Editing a nanobody against a DUF3791 domain-containing protein

The starting design is a 121-residue nanobody that sits against a largely helical target, a DUF3791 domain-containing protein from Marinilabiliales, using all three CDR loops and some framework. Every pose and every effect on binding described here is computed from predicted structures, not measured.

Target: MNILSTINKQLNRQEVLEELVKVFSPYALNLLKSGGDFSYMNMYADNFRDQLLNQTNFSEYDIYTILNEACDISWRNQVNN

Starting nanobody: EVQLVESGGGLVQAGGSLRLSCAASGRTSDIFAMGWFRQAPGKERTFVARISLRDGITYYADSVKGRFTISRDNAKNTVYLQMNSLKPEDTAIYYCAAFALTREFRFEGYWGQGTQVTVSS

Co-folded model of the target and the binder:
């Protein structure tokens, strides 16, 4: 899935957050349940950071907070199963 | 960069209680969640409980809901697992985990060495 195409529509912070949650949810849950590694999440985070910095007005700190919150939400959503 | 030290494990009779502690040290400011996992002999490590260090929201595996409570101290560097109504199937090595997003935008997971909990019938 290419989240960049969605971001190029000038999404606000909440829309970026929601797209990240969709990408992170399968990996975050599996990591928490099985104790796996973060390799795939870090690959996506690296790609998102670079794309957001180059193609939006978000600062590095904005991106850090969005990444942090997306991971946290992804884990909380599994409680509502 | 983060070290986790578990304590509180031991031998307990079925129906009894234990309280596990996990103290985090090092670059703890990047930690956004902490939790407990367990590994029974011959089995994969499985999730027990986690707590968000941002807002305190907790999540539990179905097998422990109502019996185990995860909590944290005010400093956010120590979490506890109160285990009540223990059953022999709770016997496992219990691992503390911490999950961080570094300021270099890296997700990292840290694990303690584990503490043995044995529940006898």
């Amino acid at each position: 899935m290419n989240i960049l195409s969605t971001i190029n529509k000038q999404l606000n912070r909440q829309e970026v957050l929601e797209e990240l949650v969709k990408v992170f949810s399968p990996y975050a849950l599996n990591l928490l349940k099985s104790g796996g590694d973060f390799s795939y999440m870090n690959m996506y985070a690296d790609n998102f950071r670079d794309q957001l910095l180059n193609q939006t007005n978000f600062s590095e700190y904005d991106i850090y907070t969005i990444l942090n919150e997306a991971c946290d939400i992804s884990w909380r959503n599994q409680v509502n199963n | 960069e983060v070290q986790l030290v578990e304590s509180g494990g031991g031998l307990v009779q079925a129906g009894g209680s234990l309280r596990l502690s996990c103290a985090a040290s090092g670059r703890t400011s990047d930690i956004f969640a902490m939790g407990w996992f367990r590994q029974a002999p011959g089995k994969e490590r499985t999730f027990v409980a986690r707590i968000s260090l941002r807002d305190g929201i907790t999540y539990y595996a179905d097998s422990v809901k109502g019996r185990f409570t995860i909590s944290r101290d005010n400093a956010k560097n120590t979490v506890y697992l109160q285990m009540n109504s223990l059953k022999p199937e709770d016997t496992a090595i219990y691992y503390c985990a911490a999950f961080a997003l570094t300021r270099e935008f890296r997700f990292e997971g840290y694990w303690g060495q584990g503490t043995q909990v044995t529940v006898s019938s």

Numbering runs sequentially along each chain, not by an antibody scheme. In CDR3, the binder's Leu101, Phe105 and Phe107 cover a target surface that includes Phe38, Tyr64 and Leu67. The binder's Phe32, Ala33, Arg50 and Phe99 gather around target Trp75, while its framework meets target Leu32, Lys33 and Gly35. Each mutant is built on and compared with the current lead, initially this design.

The first mutant carries R54D and R106L, and is predicted to bind more weakly than the current lead. In CDR2, the binder's Arg54 hydrogen-bonds to target Asn68, and in CDR3 its Arg106 forms a salt bridge with target Asp46. The mutant cannot be placed reliably, but removing positive charges and adding a negative one plausibly suits this acidic surface poorly.

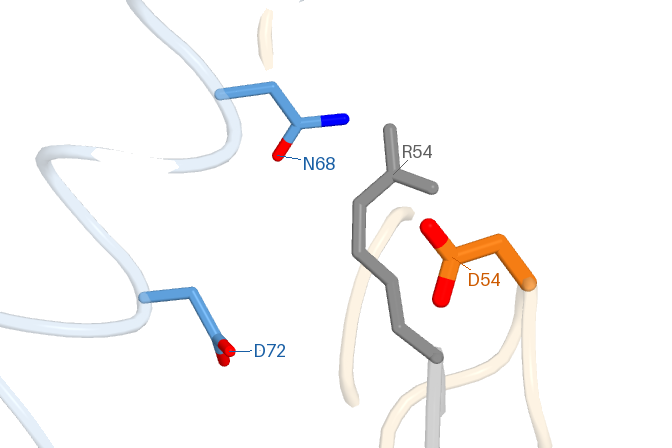
R54D beside target Asn68 and Asp72, with the old side chain gray, the new one orange and target residues blue, as in all close-ups. In every panel, a dashed line is a polar contact in that particular model; a bond that most other predictions lack is treated as absent in the text.

For I57G, Y59K and F105V, predicted affinity declines. The lead's Ile57 rests on target Arg76, its Tyr59 on target Gln78 and Val79, and its Phe105 on target Arg49, Glu60, Tyr64 and Leu67. No dependable pose emerges. Each edit gives up hydrophobic surface, a likely cost that cannot be assigned to any one of them.

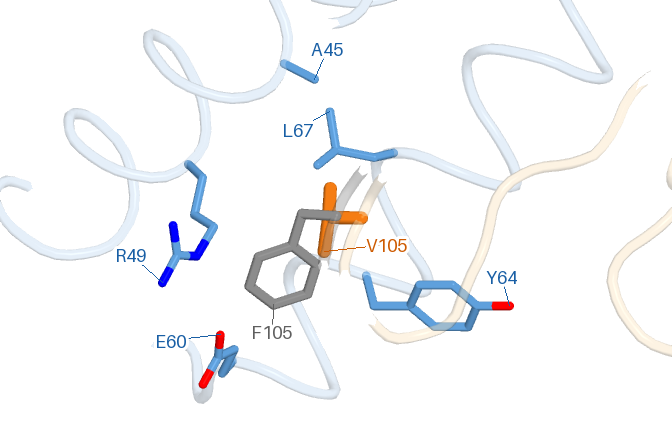
F105V with target Ala45, Arg49, Glu60, Tyr64 and Leu67.

Together, S52D, R54S and E108K are predicted to disfavor binding. The lead's Ser52 grazes target Asp72, its Arg54 bonds to target Asn68, and its Glu108 brushes target Phe38. The new pose is uncertain, though an aspartate at binder position 52 could be repelled by target Asp72.

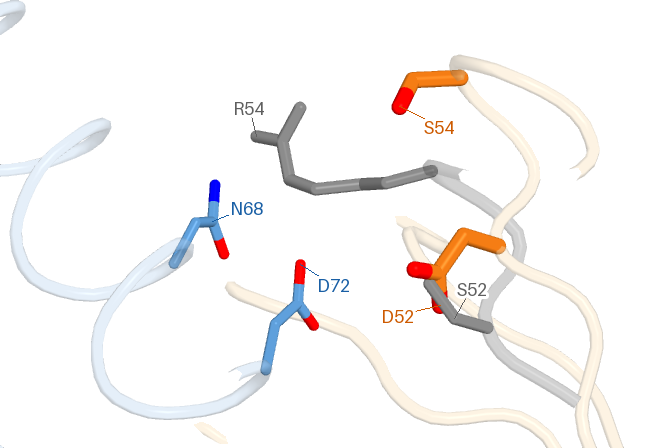
R54S and S52D near target Asn68 and Asp72.

With L101W and G109L, modelled binding is impaired. The lead's Leu101 fits against target Tyr64, Leu67 and Asn68, with a backbone hydrogen bond to that tyrosine, while its Gly109 skims target Phe38. Both CDR3 edits add bulk, so crowding is possible, but there is no trustworthy pose in which to check.

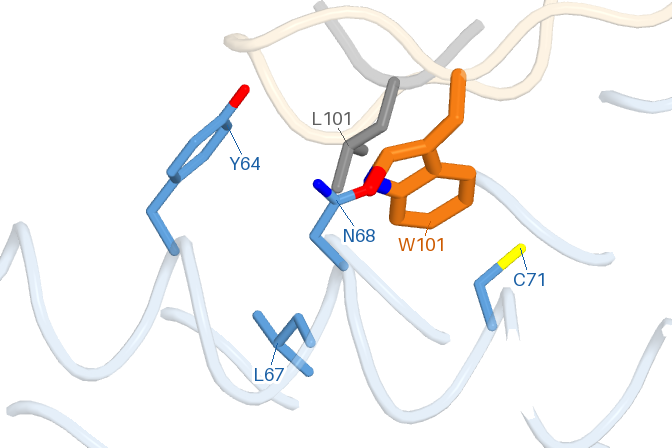
L101W with target Tyr64, Leu67, Asn68 and Cys71.

The model suggests that Y59W, L101V and F107D leave affinity far lower than before, and it settles on no pose. Besides resizing the binder's contacts at 59 and 101, this mutant removes Phe107, which nestles among target Phe24, Phe38, Met41, Asn42, Leu67 and Cys71. Burying a charge in that greasy pocket is the likeliest problem, though it is not tested alone.

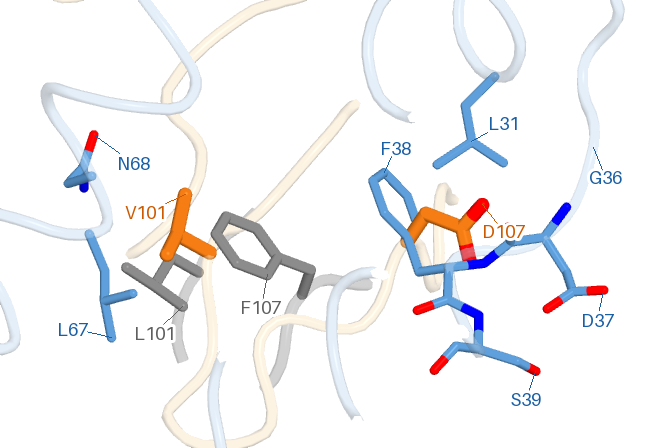
F107D and L101V laid onto the earlier pose, near target Leu31, Phe38, Leu67 and Asn68.

The mutant with S52T and E108K is predicted to bind more tightly than the current lead. Where the binder's Ser52 only grazed target Asp72, threonine, with its extra methyl group, lies against target Trp75. The binder's Lys108 brushes target Phe38 just as glutamate did, and its Arg54 lets go of target Asn68. The new packing may help, as may the charge reversal against an acidic target. Both edits are carried forward.

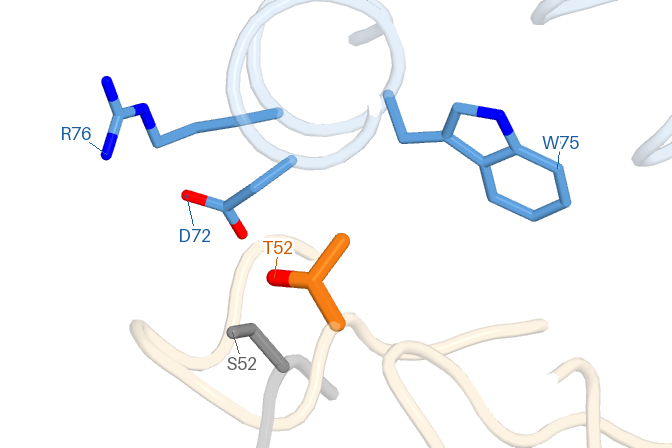
S52T with target Asp72, Trp75 and Arg76.

For D55G and G109A, predicted affinity improves. The binder's Asp55 formed a salt bridge with target Arg76 but also sat close to target Asp72. Glycine gives up attraction and repulsion alike, and relief of the repulsion may matter more. The binder's Ala109 makes only glancing contact with target Gly35, Gly36 and Phe38. Both edits join the lead.

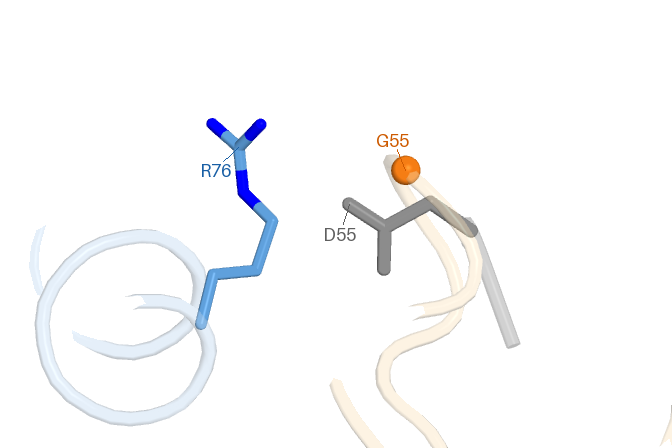
D55G beside target Arg76.

In combination, R50V, T52E and L101T are predicted to disfavor binding strongly. The binder's Val50 touches target Trp75 but loses arginine's hydrogen bonds to the backbone of target Trp75 and Gln78. Its Glu52 pairs with target Arg76 while approaching the like charge of Asp72. Its Thr101 bonds to target Asn68 but leaves Leu67. The new polar contacts apparently fail to repay these costs.

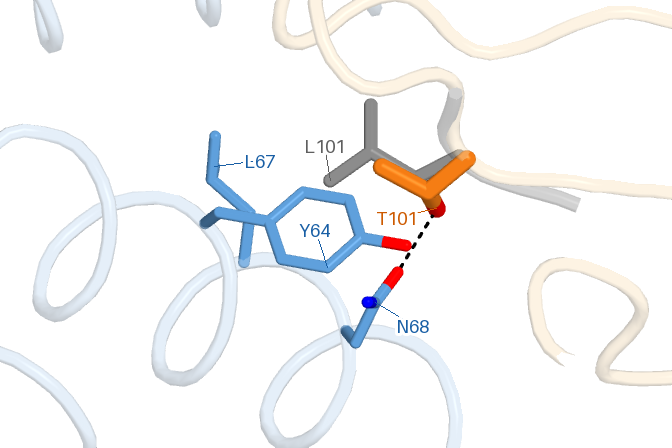
L101T with target Tyr64, Leu67 and Asn68.

With R50Y and I57S, modelled binding is impaired. The binder's Tyr50 keeps the contact with target Leu32 but not arginine's hydrogen bonds, and its Ser57 still meets target Arg76 with a smaller side chain. The binder's Phe32 also loses target Cys71, and its Ala33 loses target Trp75, suggesting a disturbed fit nearby.

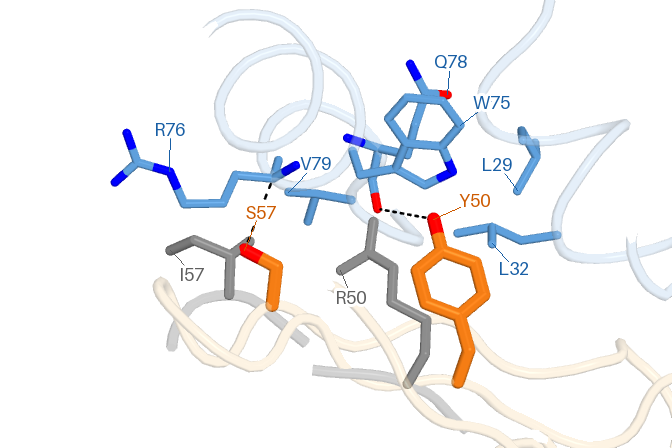
R50Y and I57S with target Leu32, Trp75, Arg76 and Gln78.

The model suggests that F32H leaves affinity higher than before. In CDR1, the binder's phenylalanine lay against target Phe38, Cys71, Asp72 and Trp75. Histidine stays on target Cys71 and Asp72 and adds a hydrogen bond to Asn68. A compact polar ring seems to suit this partly polar site, even though the binder's Leu101 loses its backbone bond to target Tyr64. This lone edit is kept.

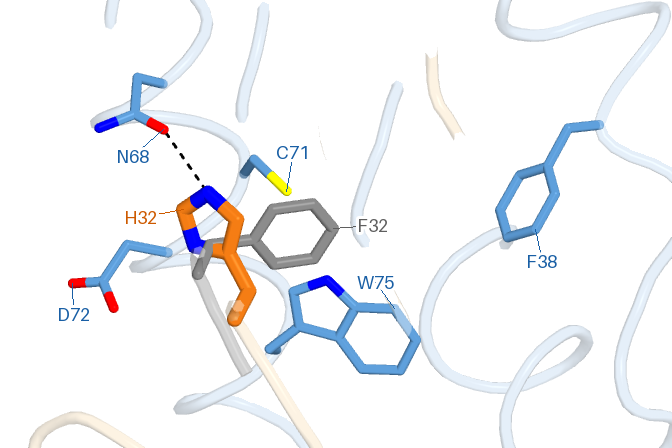
F32H with target Phe38, Asn68, Cys71, Asp72 and Trp75.

The mutant with Y59Q and F99W is predicted to bind far more weakly than the current lead. The binder's Tyr59 spanned target Leu29, Leu32 and Gln78 through Asn80, whereas glutamine reaches only Val79. Its Trp99 retains target Phe38 and Trp75 but loses Gly35. Thinner packing at 59 and awkward bulk at 99 could each contribute.

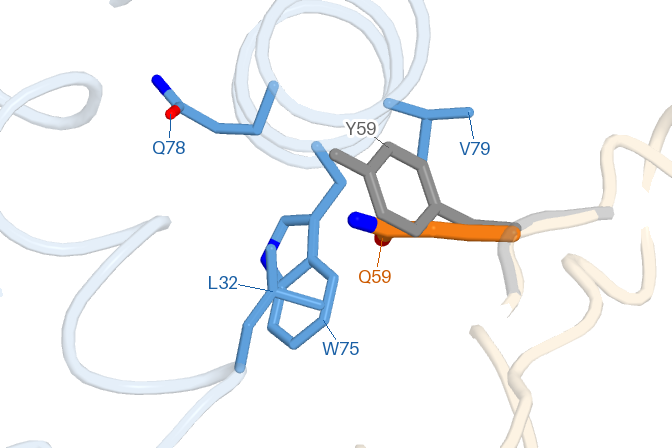
Y59Q with target Leu32, Trp75, Gln78 and Val79, the old binder laid onto the new pose.

For A33P, predicted affinity shows no real departure from the current lead. Proline at this CDR1 position rests on target Trp75 just as alanine does, so either small nonpolar residue appears adequate. The lead keeps Ala33.

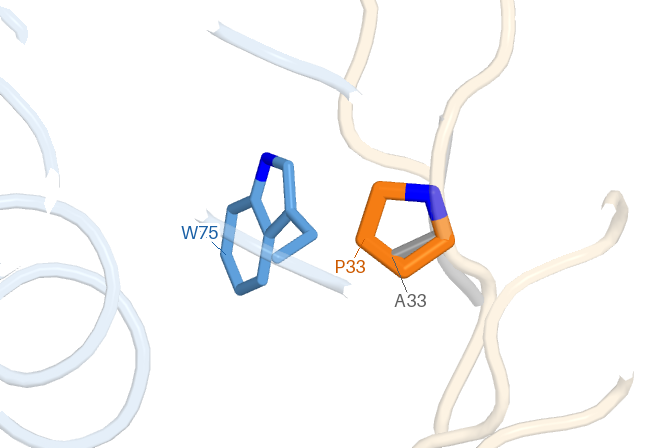
A33P beside target Trp75.

Together, F107Y and K108G are predicted to disfavor binding strongly, and no reliable pose is found. Tyrosine would push a hydroxyl into the hydrophobic pocket that holds the binder's Phe107, which would echo the result with aspartate. However, glycine in place of the binder's Lys108, which only brushed target Phe38, removes a charge and could loosen CDR3, so the cause remains open.

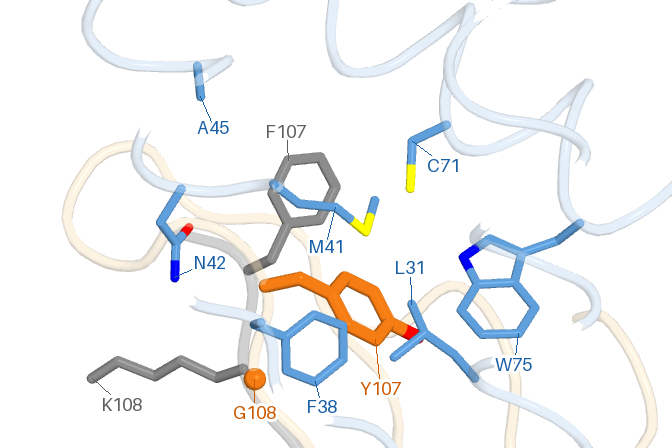
F107Y and K108G laid onto the earlier pose, near target Phe38, Met41, Asn42 and Cys71.

With H32W, modelled binding is severely impaired. The binder's tryptophan lies against target Cys71 and Trp75, but gives up histidine's hydrogen bond to target Asn68 and its contact with Asp72. Histidine outperforms both larger rings tried here, which suggests that a well-placed polar atom matters more than aromatic area.

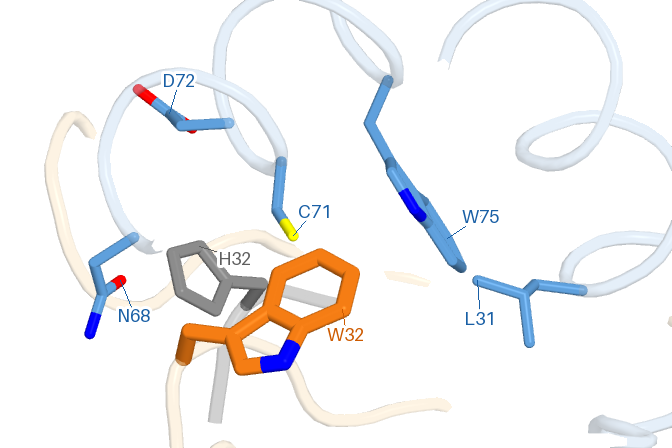
H32W with target Asn68, Cys71, Asp72 and Trp75.

The model suggests that R50P, T58V and Y59T leave affinity higher than before. The binder's Pro50 keeps contact with target Leu32 while losing arginine's hydrogen bonds, and its Thr59 trades tyrosine's broad packing for a hydrogen bond to the backbone of target Asn81. Position 58, formerly a glancing contact, now sets valine against target Leu32 and Gln78 and pairs backbone to backbone with target Asn80 and Asn81. The binder's Ile57 likewise pairs with target Asn80.

This strand-like grip on the target's tail may compensate for the loss of the binder's Arg50 and Tyr59, which earlier mutants replaced without gaining it. No edit can be credited alone, and all three are carried forward.

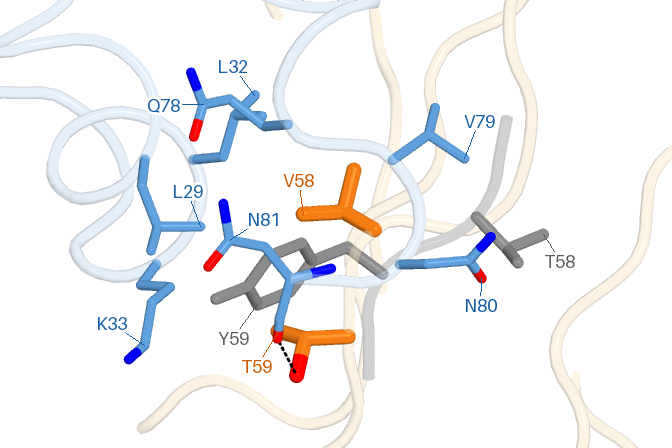
T58V and Y59T with target Leu32, Gln78, Val79, Asn80 and Asn81.

For G56N, F99I and R103H, predicted affinity declines sharply. The binder's Gly56 skimmed target Val79, while asparagine makes no lasting contact. Its Ile99 keeps target Leu32, Phe38 and Trp75 but loses Gly35, and its His103 keeps target Tyr64 but loses Tyr61. These modest losses do not fully explain so large a drop.

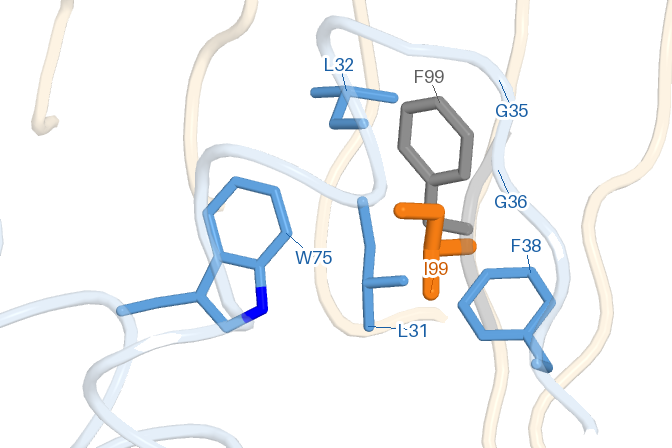
F99I with target Leu32, Gly35, Phe38 and Trp75.

In combination, G55F and R103M are predicted to disfavor binding strongly. The binder's Phe55 presses on target Asp72, where glycine only brushed Arg76 and Val79. Its Met103 retains arginine's contacts with target Tyr61 and Tyr64, without the charge. In the framework, the binder's Phe37 loses target Lys33 through Gly35. Bulk at 55 may unseat the binder, although the lost charge could also matter.

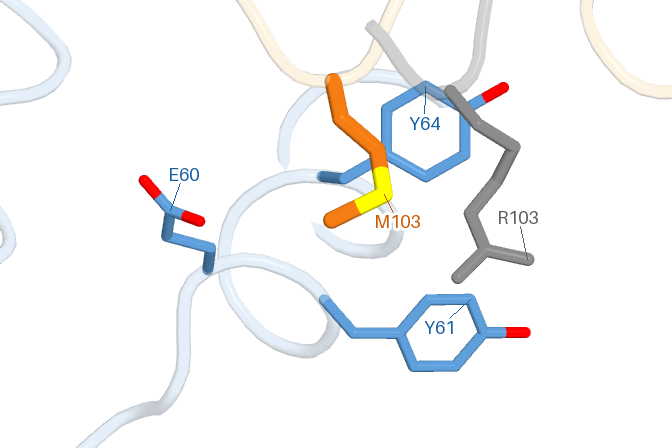
R103M with target Glu60, Tyr61 and Tyr64.

With P50R and K108E, modelled binding is severely impaired, although both edits restore starting residues. The binder's Arg50 leaves proline's partner, target Leu32, for Trp75 and a salt bridge with Asp72, while its Glu108 still only brushes target Phe38. The pose shifts, and the binder's His32 loses its bond to target Asn68. Arginine may no longer fit the remodelled CDR2, though the added negative charge could contribute too.

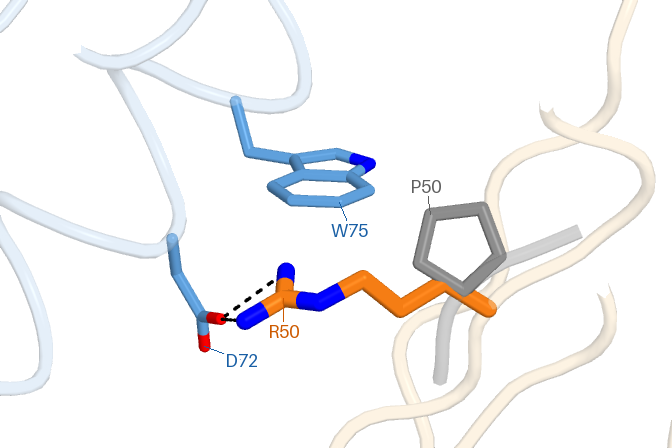
P50R with target Asp72 and Trp75, the old binder laid onto the new pose.

The best design overall carries F32H, R50P, S52T, D55G, T58V, Y59T, E108K and G109A. It is predicted to bind far better than the start, with a confidently modelled interface.

Final nanobody: EVQLVESGGGLVQAGGSLRLSCAASGRTSDIHAMGWFRQAPGKERTFVAPITLRGGIVTYADSVKGRFTISRDNAKNTVYLQMNSLKPEDTAIYYCAAFALTREFRFKAYWGQGTQVTVSS

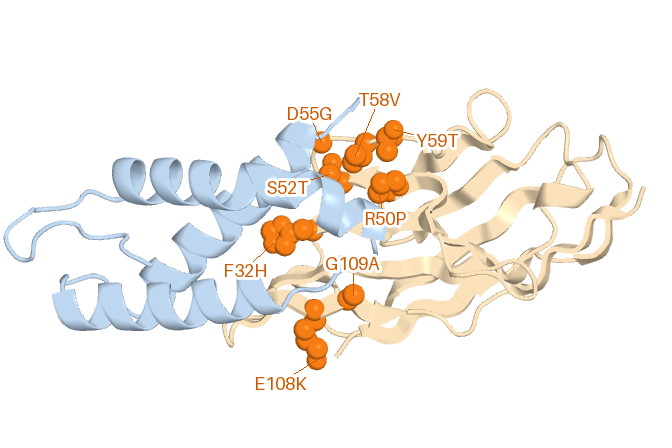
The final complex, with the target pale blue, the binder pale orange and side chains that differ from the start as orange spheres.

For this target, the predictions favor a hydrophobic CDR3: Phe107 in the pocket around target Phe38 and Met41, Phe99 against target Phe38 and Trp75, and Leu101 and Phe105 over target Tyr64 and Leu67. At its edges, the binder's Arg106 pairs with target Asp46 and its Arg103 lies on target Tyr61 and Tyr64. These positions were only edited alongside others, so their individual importance is inferred.

The clearest single preference is histidine at binder position 32, bonding to target Asn68. The predictions also favor small residues at binder positions 33 and 52 against target Trp75, glycine at 55, and Pro50, Val58 and Thr59 as a set, with CDR2 pairing along the backbone of target Asn80 and Asn81. They argue against tryptophan at binder position 32 and, less certainly, against acidic side chains near target Asp72, polar groups at 107, and extra bulk at 55, 99 or 101.